# Side-chain preferences of a minibinder against a PIN domain-containing protein

The target is a PIN domain-containing protein from Burkholderiaceae.

Target sequence: MNAKKIFFDTNTLLYLLSSDTKKADWVTKNLQQSNVISVQVLNEFTSASIRKIKISNSELDEFLDLFTSTFNVRSLDIDTFETGLMVSRRYGYHHYDSMIIAAALQAGCEKLYSEDMQHRQVIDKRLQIVNPFL

Starting minibinder: NKIKELEEIIAHIKEEIEFYKVKGQDKSLSGTELANTKLFRKFYQVFLHFNEQLLREERAIAAAQ

Folding the sequences together gives this model.
Amino acid sequence: MNAKKIFFDTNTLLYLLSSDTKKADWVTKNLQQSNVISVQVLNEFTSASIRKIKISNSELDEFLDLFTSTFNVRSLDIDTFETGLMVSRRYGYHHYDSMIIAAALQAGCEKLYSEDMQHRQVIDKRLQIVNPFL
Amino acid sequence: NKIKELEEIIAHIKEEIEFYKVKGQDKSLSGTELANTKLFRKFYQVFLHFNEQLLREERAIAAAQ
Repeated sequence: MNAKKIFFDTNTLLYLLSSDTKKADWVTKNLQQSNVISVQVLNEFTSASIRKIKISNSELDEFLDLFTSTFNVRSLDIDTFETGLMVSRRYGYHHYDSMIIAAALQAGCEKLYSEDMQHRQVIDKRLQIVNPFL
Repeated sequence: NKIKELEEIIAHIKEEIEFYKVKGQDKSLSGTELANTKLFRKFYQVFLHFNEQLLREERAIAAAQ
């Protein structure tokens, strides 16, 4: 049985650090081994947690170890960048959101969980953006 | 009150840890269900460590005022 690949954007993971326990619980309990993120998601999570929360190095390491052992972490390359430019130009998303979408497309994901992108929009007839809190 | 909020979050996390500890002893779980149970418990243990540190910091701030 093939599990469907689902990509998690940065803000979805940031709920794990928030006081919103219902959203943090949802993210945690909806994890599966086929879930995907990219190095960009790790970079953005790291930057946001340091800047907004002043997370300690040891706490950050624990979250990053958890993410890298849980998710399939996709590298970014020139093909990702070019795909992201196409997504931005065709669908009108901002650059870094388009890069997230590009990584999800290249990983063969069927869904991208994001609260900040357009719910139910289908990209290239194969990737659906889903706000899991609607 | 931030301290009260953190205490409630920590209590919730401890309940989730205990729930998944007990669930992980259920011999009727499939291999996938058991793997998920262990994964969720591991996440909540990291959440506990993080929120307990936040609580210690908030208590230190309050004590200095």

All structures and binding outcomes here are computational predictions, and none has been measured.

## The middle of the interface

The first mutant, F40Y/F43I, sends computed binding sharply down. On binder helix 2, Tyr40 adds a hydrogen bond to the target's Lys29 backbone, but Ile43 no longer reaches target Leu16, Phe67 or Thr70. The short, branched isoleucine may fit this largely nonpolar patch poorly. The starting design remains the running best.

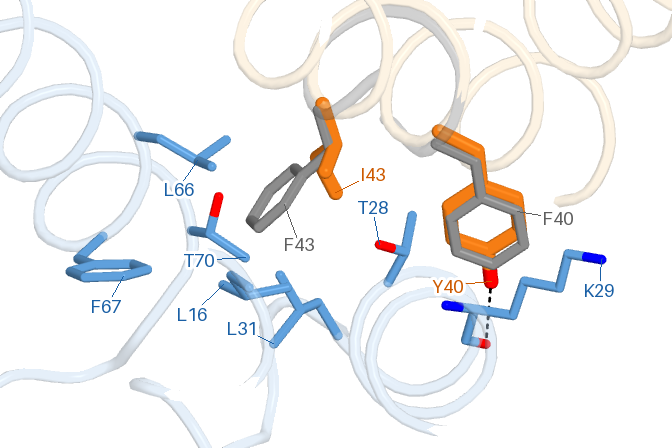
F40Y/F43I, with old side chains in gray, new ones in orange and target residues, including Leu16, Lys29 and Phe67, in blue. In every panel, a dashed line is a polar contact in that particular model; the text goes by what most predictions agree on, which may be fewer bonds.

H12S/F47L also brings a steep fall in computed binding. Originally, His12 on binder helix 1 hydrogen-bonds to target Asp25, and binder Phe47 lies against target Leu16 and Phe63. The mutant cannot be placed reliably on the target, so its contacts offer no explanation.

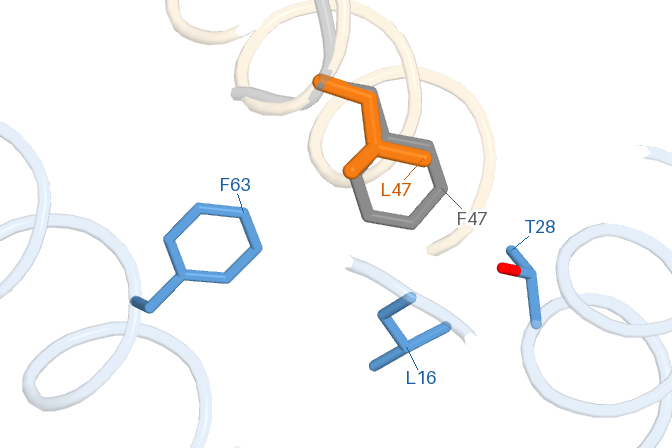
F47L, overlaid on the earlier design's pose, near target Leu16, Thr28 and Phe63.

## Helix 2 and the target's Glu59 and Glu62

With V46A/Q53R, computed binding goes up. Binder Ala46 stays against target Glu62 and Phe63 but lets go of Leu66. Where Gln53 merely rested on target Glu59, Arg53 forms a salt bridge with it, meets Ser56 and hydrogen-bonds to the Lys54 backbone. Charge pairing plausibly helps, although the two mutations are not separated. Both enter the running best.

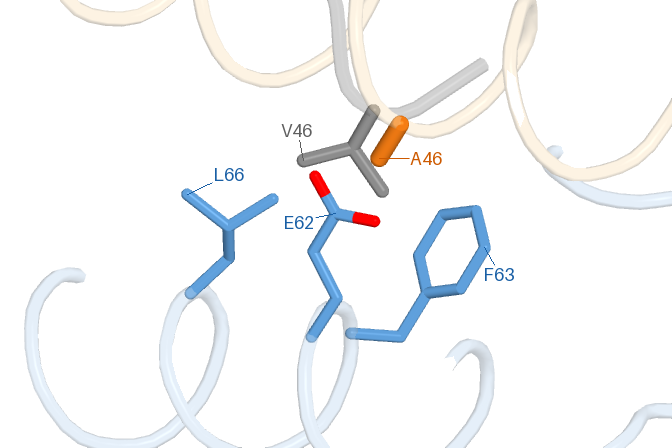
V46A beside target Glu62, Phe63 and Leu66.

Computed binding goes down for F43I/F50Y. Binder Ile43 retains only target Thr28 and Leu31, while Tyr50 trades packing against target Ile53 for a hydrogen bond to its backbone. Either loss of nonpolar contact could be responsible.

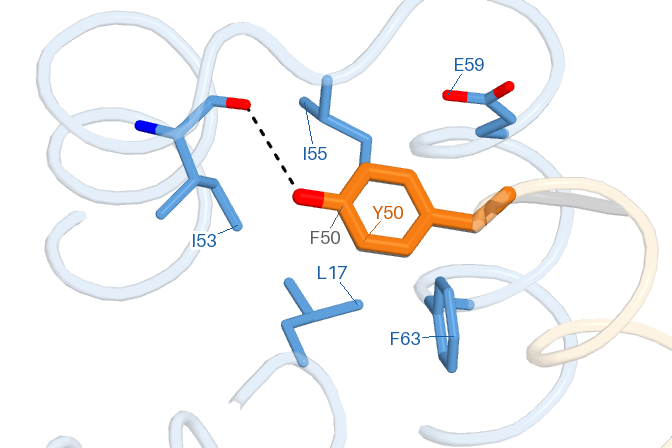
F50Y among target Leu17, Ile53, Ile55 and Glu59.

N36R/A46E lowers computed binding as well. Binder Asn36 only grazed the target, whereas Arg36 hydrogen-bonds to its backbone at Lys29 and Leu31. Glu46, however, sets a negative charge beside target Glu62, and the hydrogen bond from binder His49 to that residue disappears. Repulsion probably outweighs the added bonds.

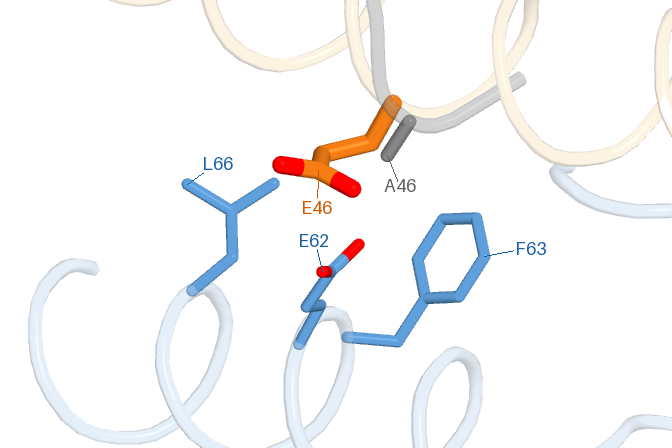
A46E next to target Glu62, Phe63 and Leu66.

In the E5T/R53N mutant, computed binding falls. Binder Thr5 loses the hydrogen bond that Glu5 made to target Ser19. Asn53 hydrogen-bonds to target Glu59 but, being short and neutral, makes neither the salt bridge nor the contacts with Lys54 and Ser56.

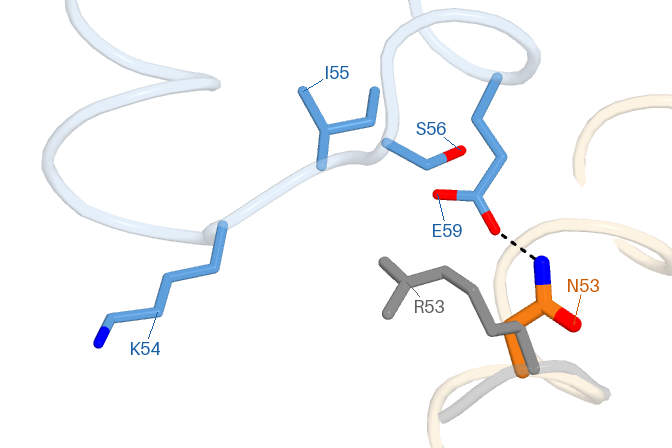
R53N with target Lys54, Ser56 and Glu59.

K42T/R53Q likewise takes computed binding down. Binder Thr42 scarcely reaches target Leu66, on which Lys42 rested, and Gln53 keeps only its packing against target Glu59. Both mutants that remove Arg53 thus suggest that its charge and reach matter, though each carries a second mutation.

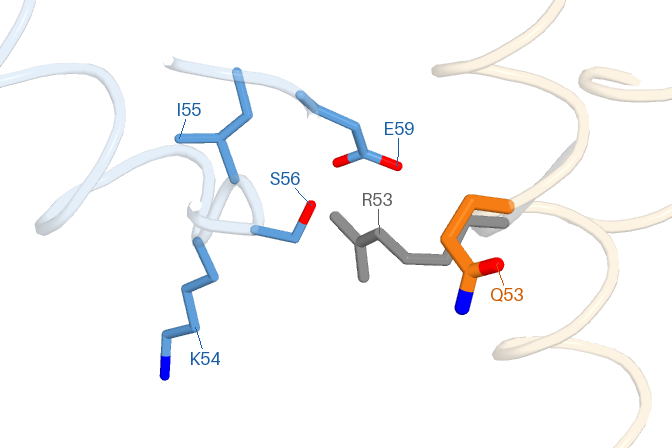
R53Q facing target Lys54, Ser56 and Glu59.

## Around the target's Asp25

F43L/F47R raises computed binding and becomes the running best. Binder Arg47 preserves the packing of Phe47 against target Leu16 and Phe63, and adds a salt bridge to Asp25 and hydrogen bonds to Thr28 and the Ala24 backbone. Its nonpolar stem and charged tip appear to suit this mixed surface.

Binder Leu43 gives up target Leu16 and Phe67, keeping Thr28, Leu31 and Leu66, just as Ile43 did in the first mutant. Leucine may fit better than isoleucine, or Arg47 may offset a cost; the contacts cannot tell these apart.

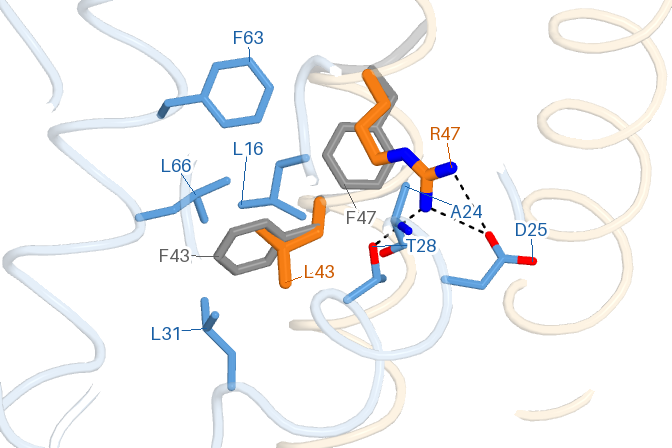
F43L/F47R amid target Leu16, Ala24, Asp25, Thr28, Leu31 and Phe63.

Computed binding drops steeply with Y44N/R47D. Binder Asn44 loses the tyrosine's hydrogen bond to target Asp25 and nearly all its packing. Asp47 touches only target Phe63 and reverses the charge that complemented Asp25. Binder Glu16 and Tyr20 also part from target Lys29, so the disturbance seems to spread to helix 1.

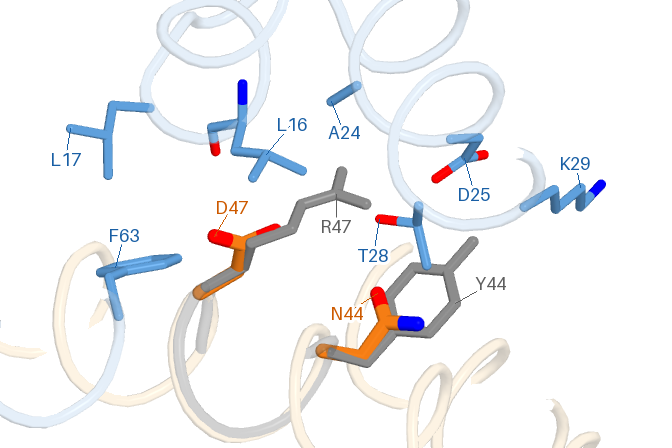
Y44N/R47D near target Asp25, Thr28, Lys29 and Phe63.

## The edges of the interface

H49R/R53P leaves computed binding about level and is not carried forward. Binder Pro53 gives up almost all of the arginine's contacts, while Arg49 replaces the histidine's hydrogen bond to target Glu62 with a salt bridge. One charge pair on this acidic stretch may compensate for another.

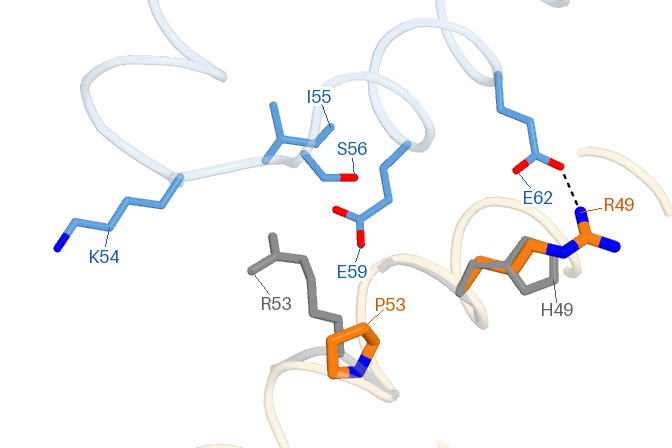
H49R/R53P alongside target Lys54, Ser56, Glu59 and Glu62.

I9R/K23R makes little difference to computed binding. On binder helix 1, Arg9 leans on target Ser19 as isoleucine did, and position 23 has no stable target contact with either side chain.

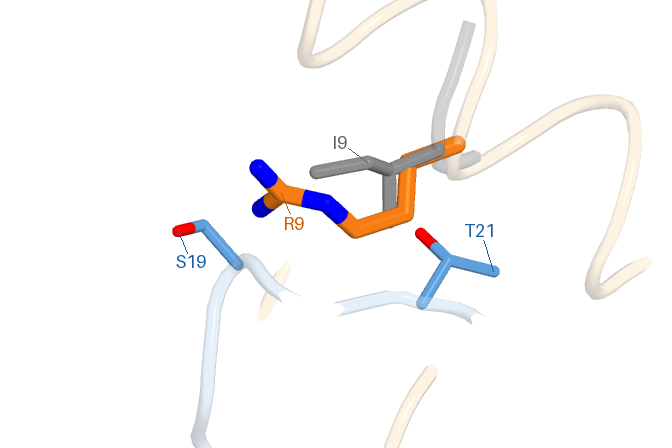
I9R by target Ser19 and Thr21.

With I9R/T32V, computed binding again holds steady. Binder Arg9 still meets target Ser19, and Val32, like the threonine before it, forms no lasting contact. Position 9 appears tolerant, and neither of these mutants is kept.

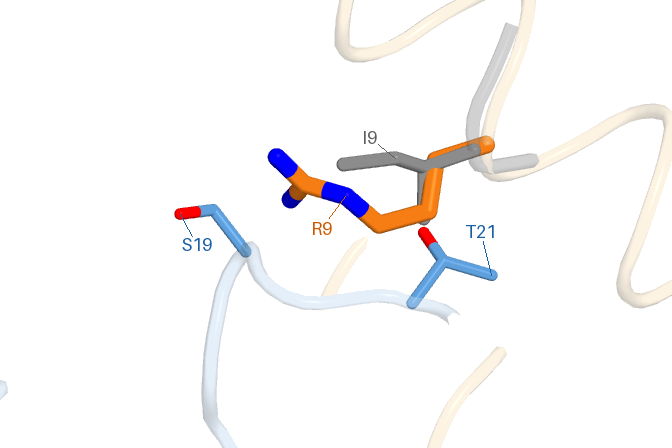
I9R with target Ser19 and Thr21.

## Helix 2 between the target's Gln32 and Leu66

Computed binding is essentially unchanged by A35R/F40Y. Binder position 35 remains out of steady contact, and Tyr40 exchanges packing on target Gln32 for a hydrogen bond to the Lys29 backbone. This tolerance points toward F43I as the larger problem in the first mutant, although the surrounding sequence now differs.

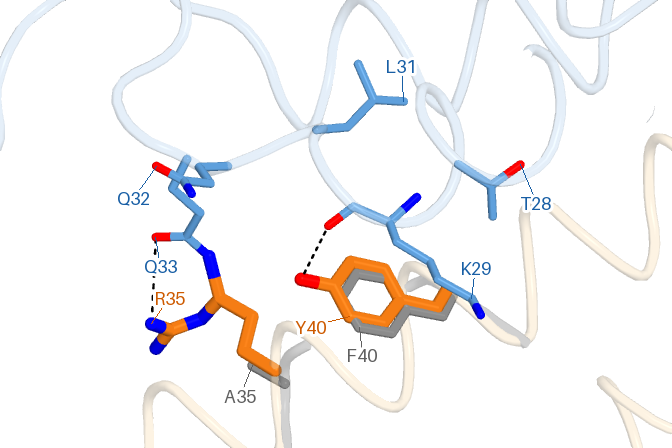
A35R/F40Y with target Thr28, Lys29, Leu31 and Gln32.

N36H/R47L moves computed binding down. Binder His36 lies against target Gln32 as asparagine did. Leu47 retains target Leu16 and Phe63 but cannot form the polar bonds to Ala24, Asp25 and Thr28, suggesting that arginine's tip contributes beyond nonpolar packing.

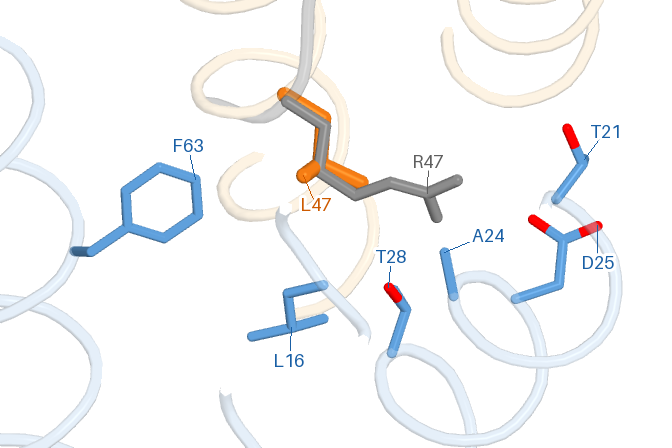
R47L among target Leu16, Ala24, Asp25, Thr28 and Phe63.

For K21G/K42G, computed binding stays much the same. Binder position 21 has no persistent target contact before or after, and Gly42 all but loses target Leu66. That contact looks dispensable, making R53Q the likelier cause of the decline with K42T/R53Q.

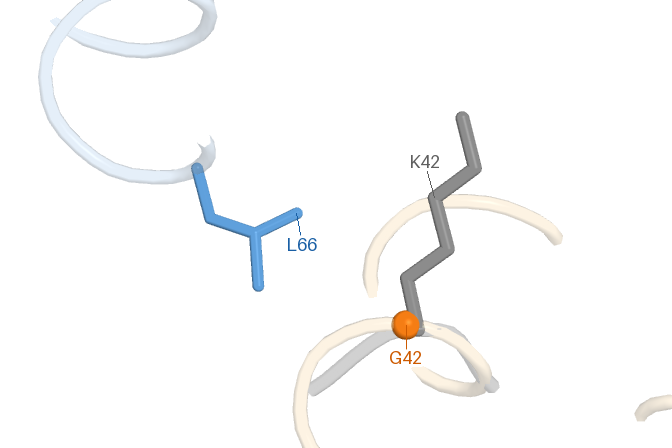
K42G opposite target Leu66.

F40Y/Y44K drives computed binding far down. Binder Tyr40 again hydrogen-bonds to the target's Lys29 backbone. Lys44 gains a salt bridge to target Asp25 but loses the ring's packing on Asp25 and Lys29, and binder Glu16 and Tyr20 once more lose hold of target Lys29. Since F40Y is tolerated alongside A35R, removing Tyr44 is the probable cause.

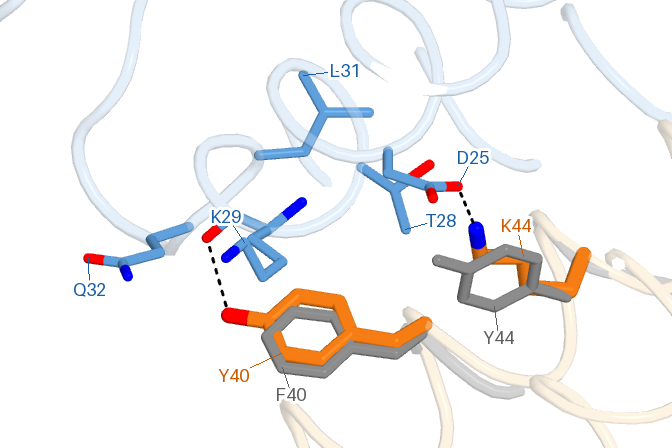
F40Y/Y44K beside target Asp25, Thr28, Lys29 and Gln32.

## The interface as a whole

The best design overall carries F43L/V46A/F47R/Q53R. Its computed binding is far above that of the start, and its interface is predicted with confidence.

Final sequence: NKIKELEEIIAHIKEEIEFYKVKGQDKSLSGTELANTKLFRKLYQARLHFNERLLREERAIAAAQ

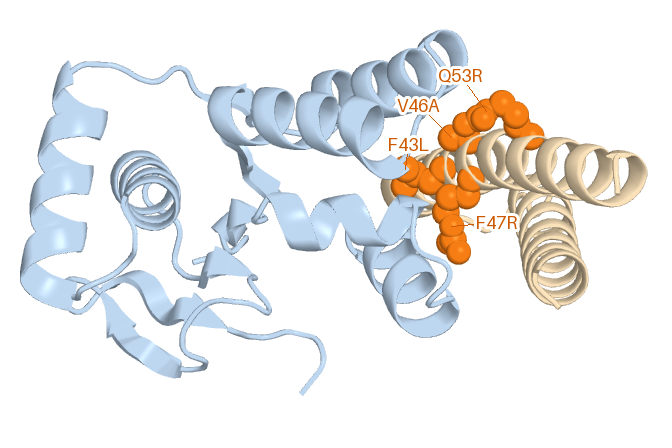
The final complex, with the target in pale blue, the binder in pale orange and side chains that differ from the start as orange spheres.

The predictions favor a binder that combines nonpolar packing with polar partners for the target's acidic residues. At the center, they prefer tyrosine at binder position 44 and arginine at 47, both engaging target Asp25. Further along helix 2, they favor a small, uncharged residue at 46 together with arginine at 53 for target Glu59, though arginine at 49 may substitute by pairing with Glu62. Binder Leu43 and Phe50 supply hydrophobic packing, while His12, Glu16 and Tyr20 tie helix 1 to target Asp25 and Lys29; none of these is tested alone.

Binder positions 9, 21, 23, 32, 35, 40 and 42 each tolerate at least one substitution. Although the mutations all come in pairs, the predictions argue against isoleucine at 43, acidic side chains at 46 or 47, leucine at 47, and replacing the ring of Tyr44 with asparagine or lysine, even when that gains a salt bridge.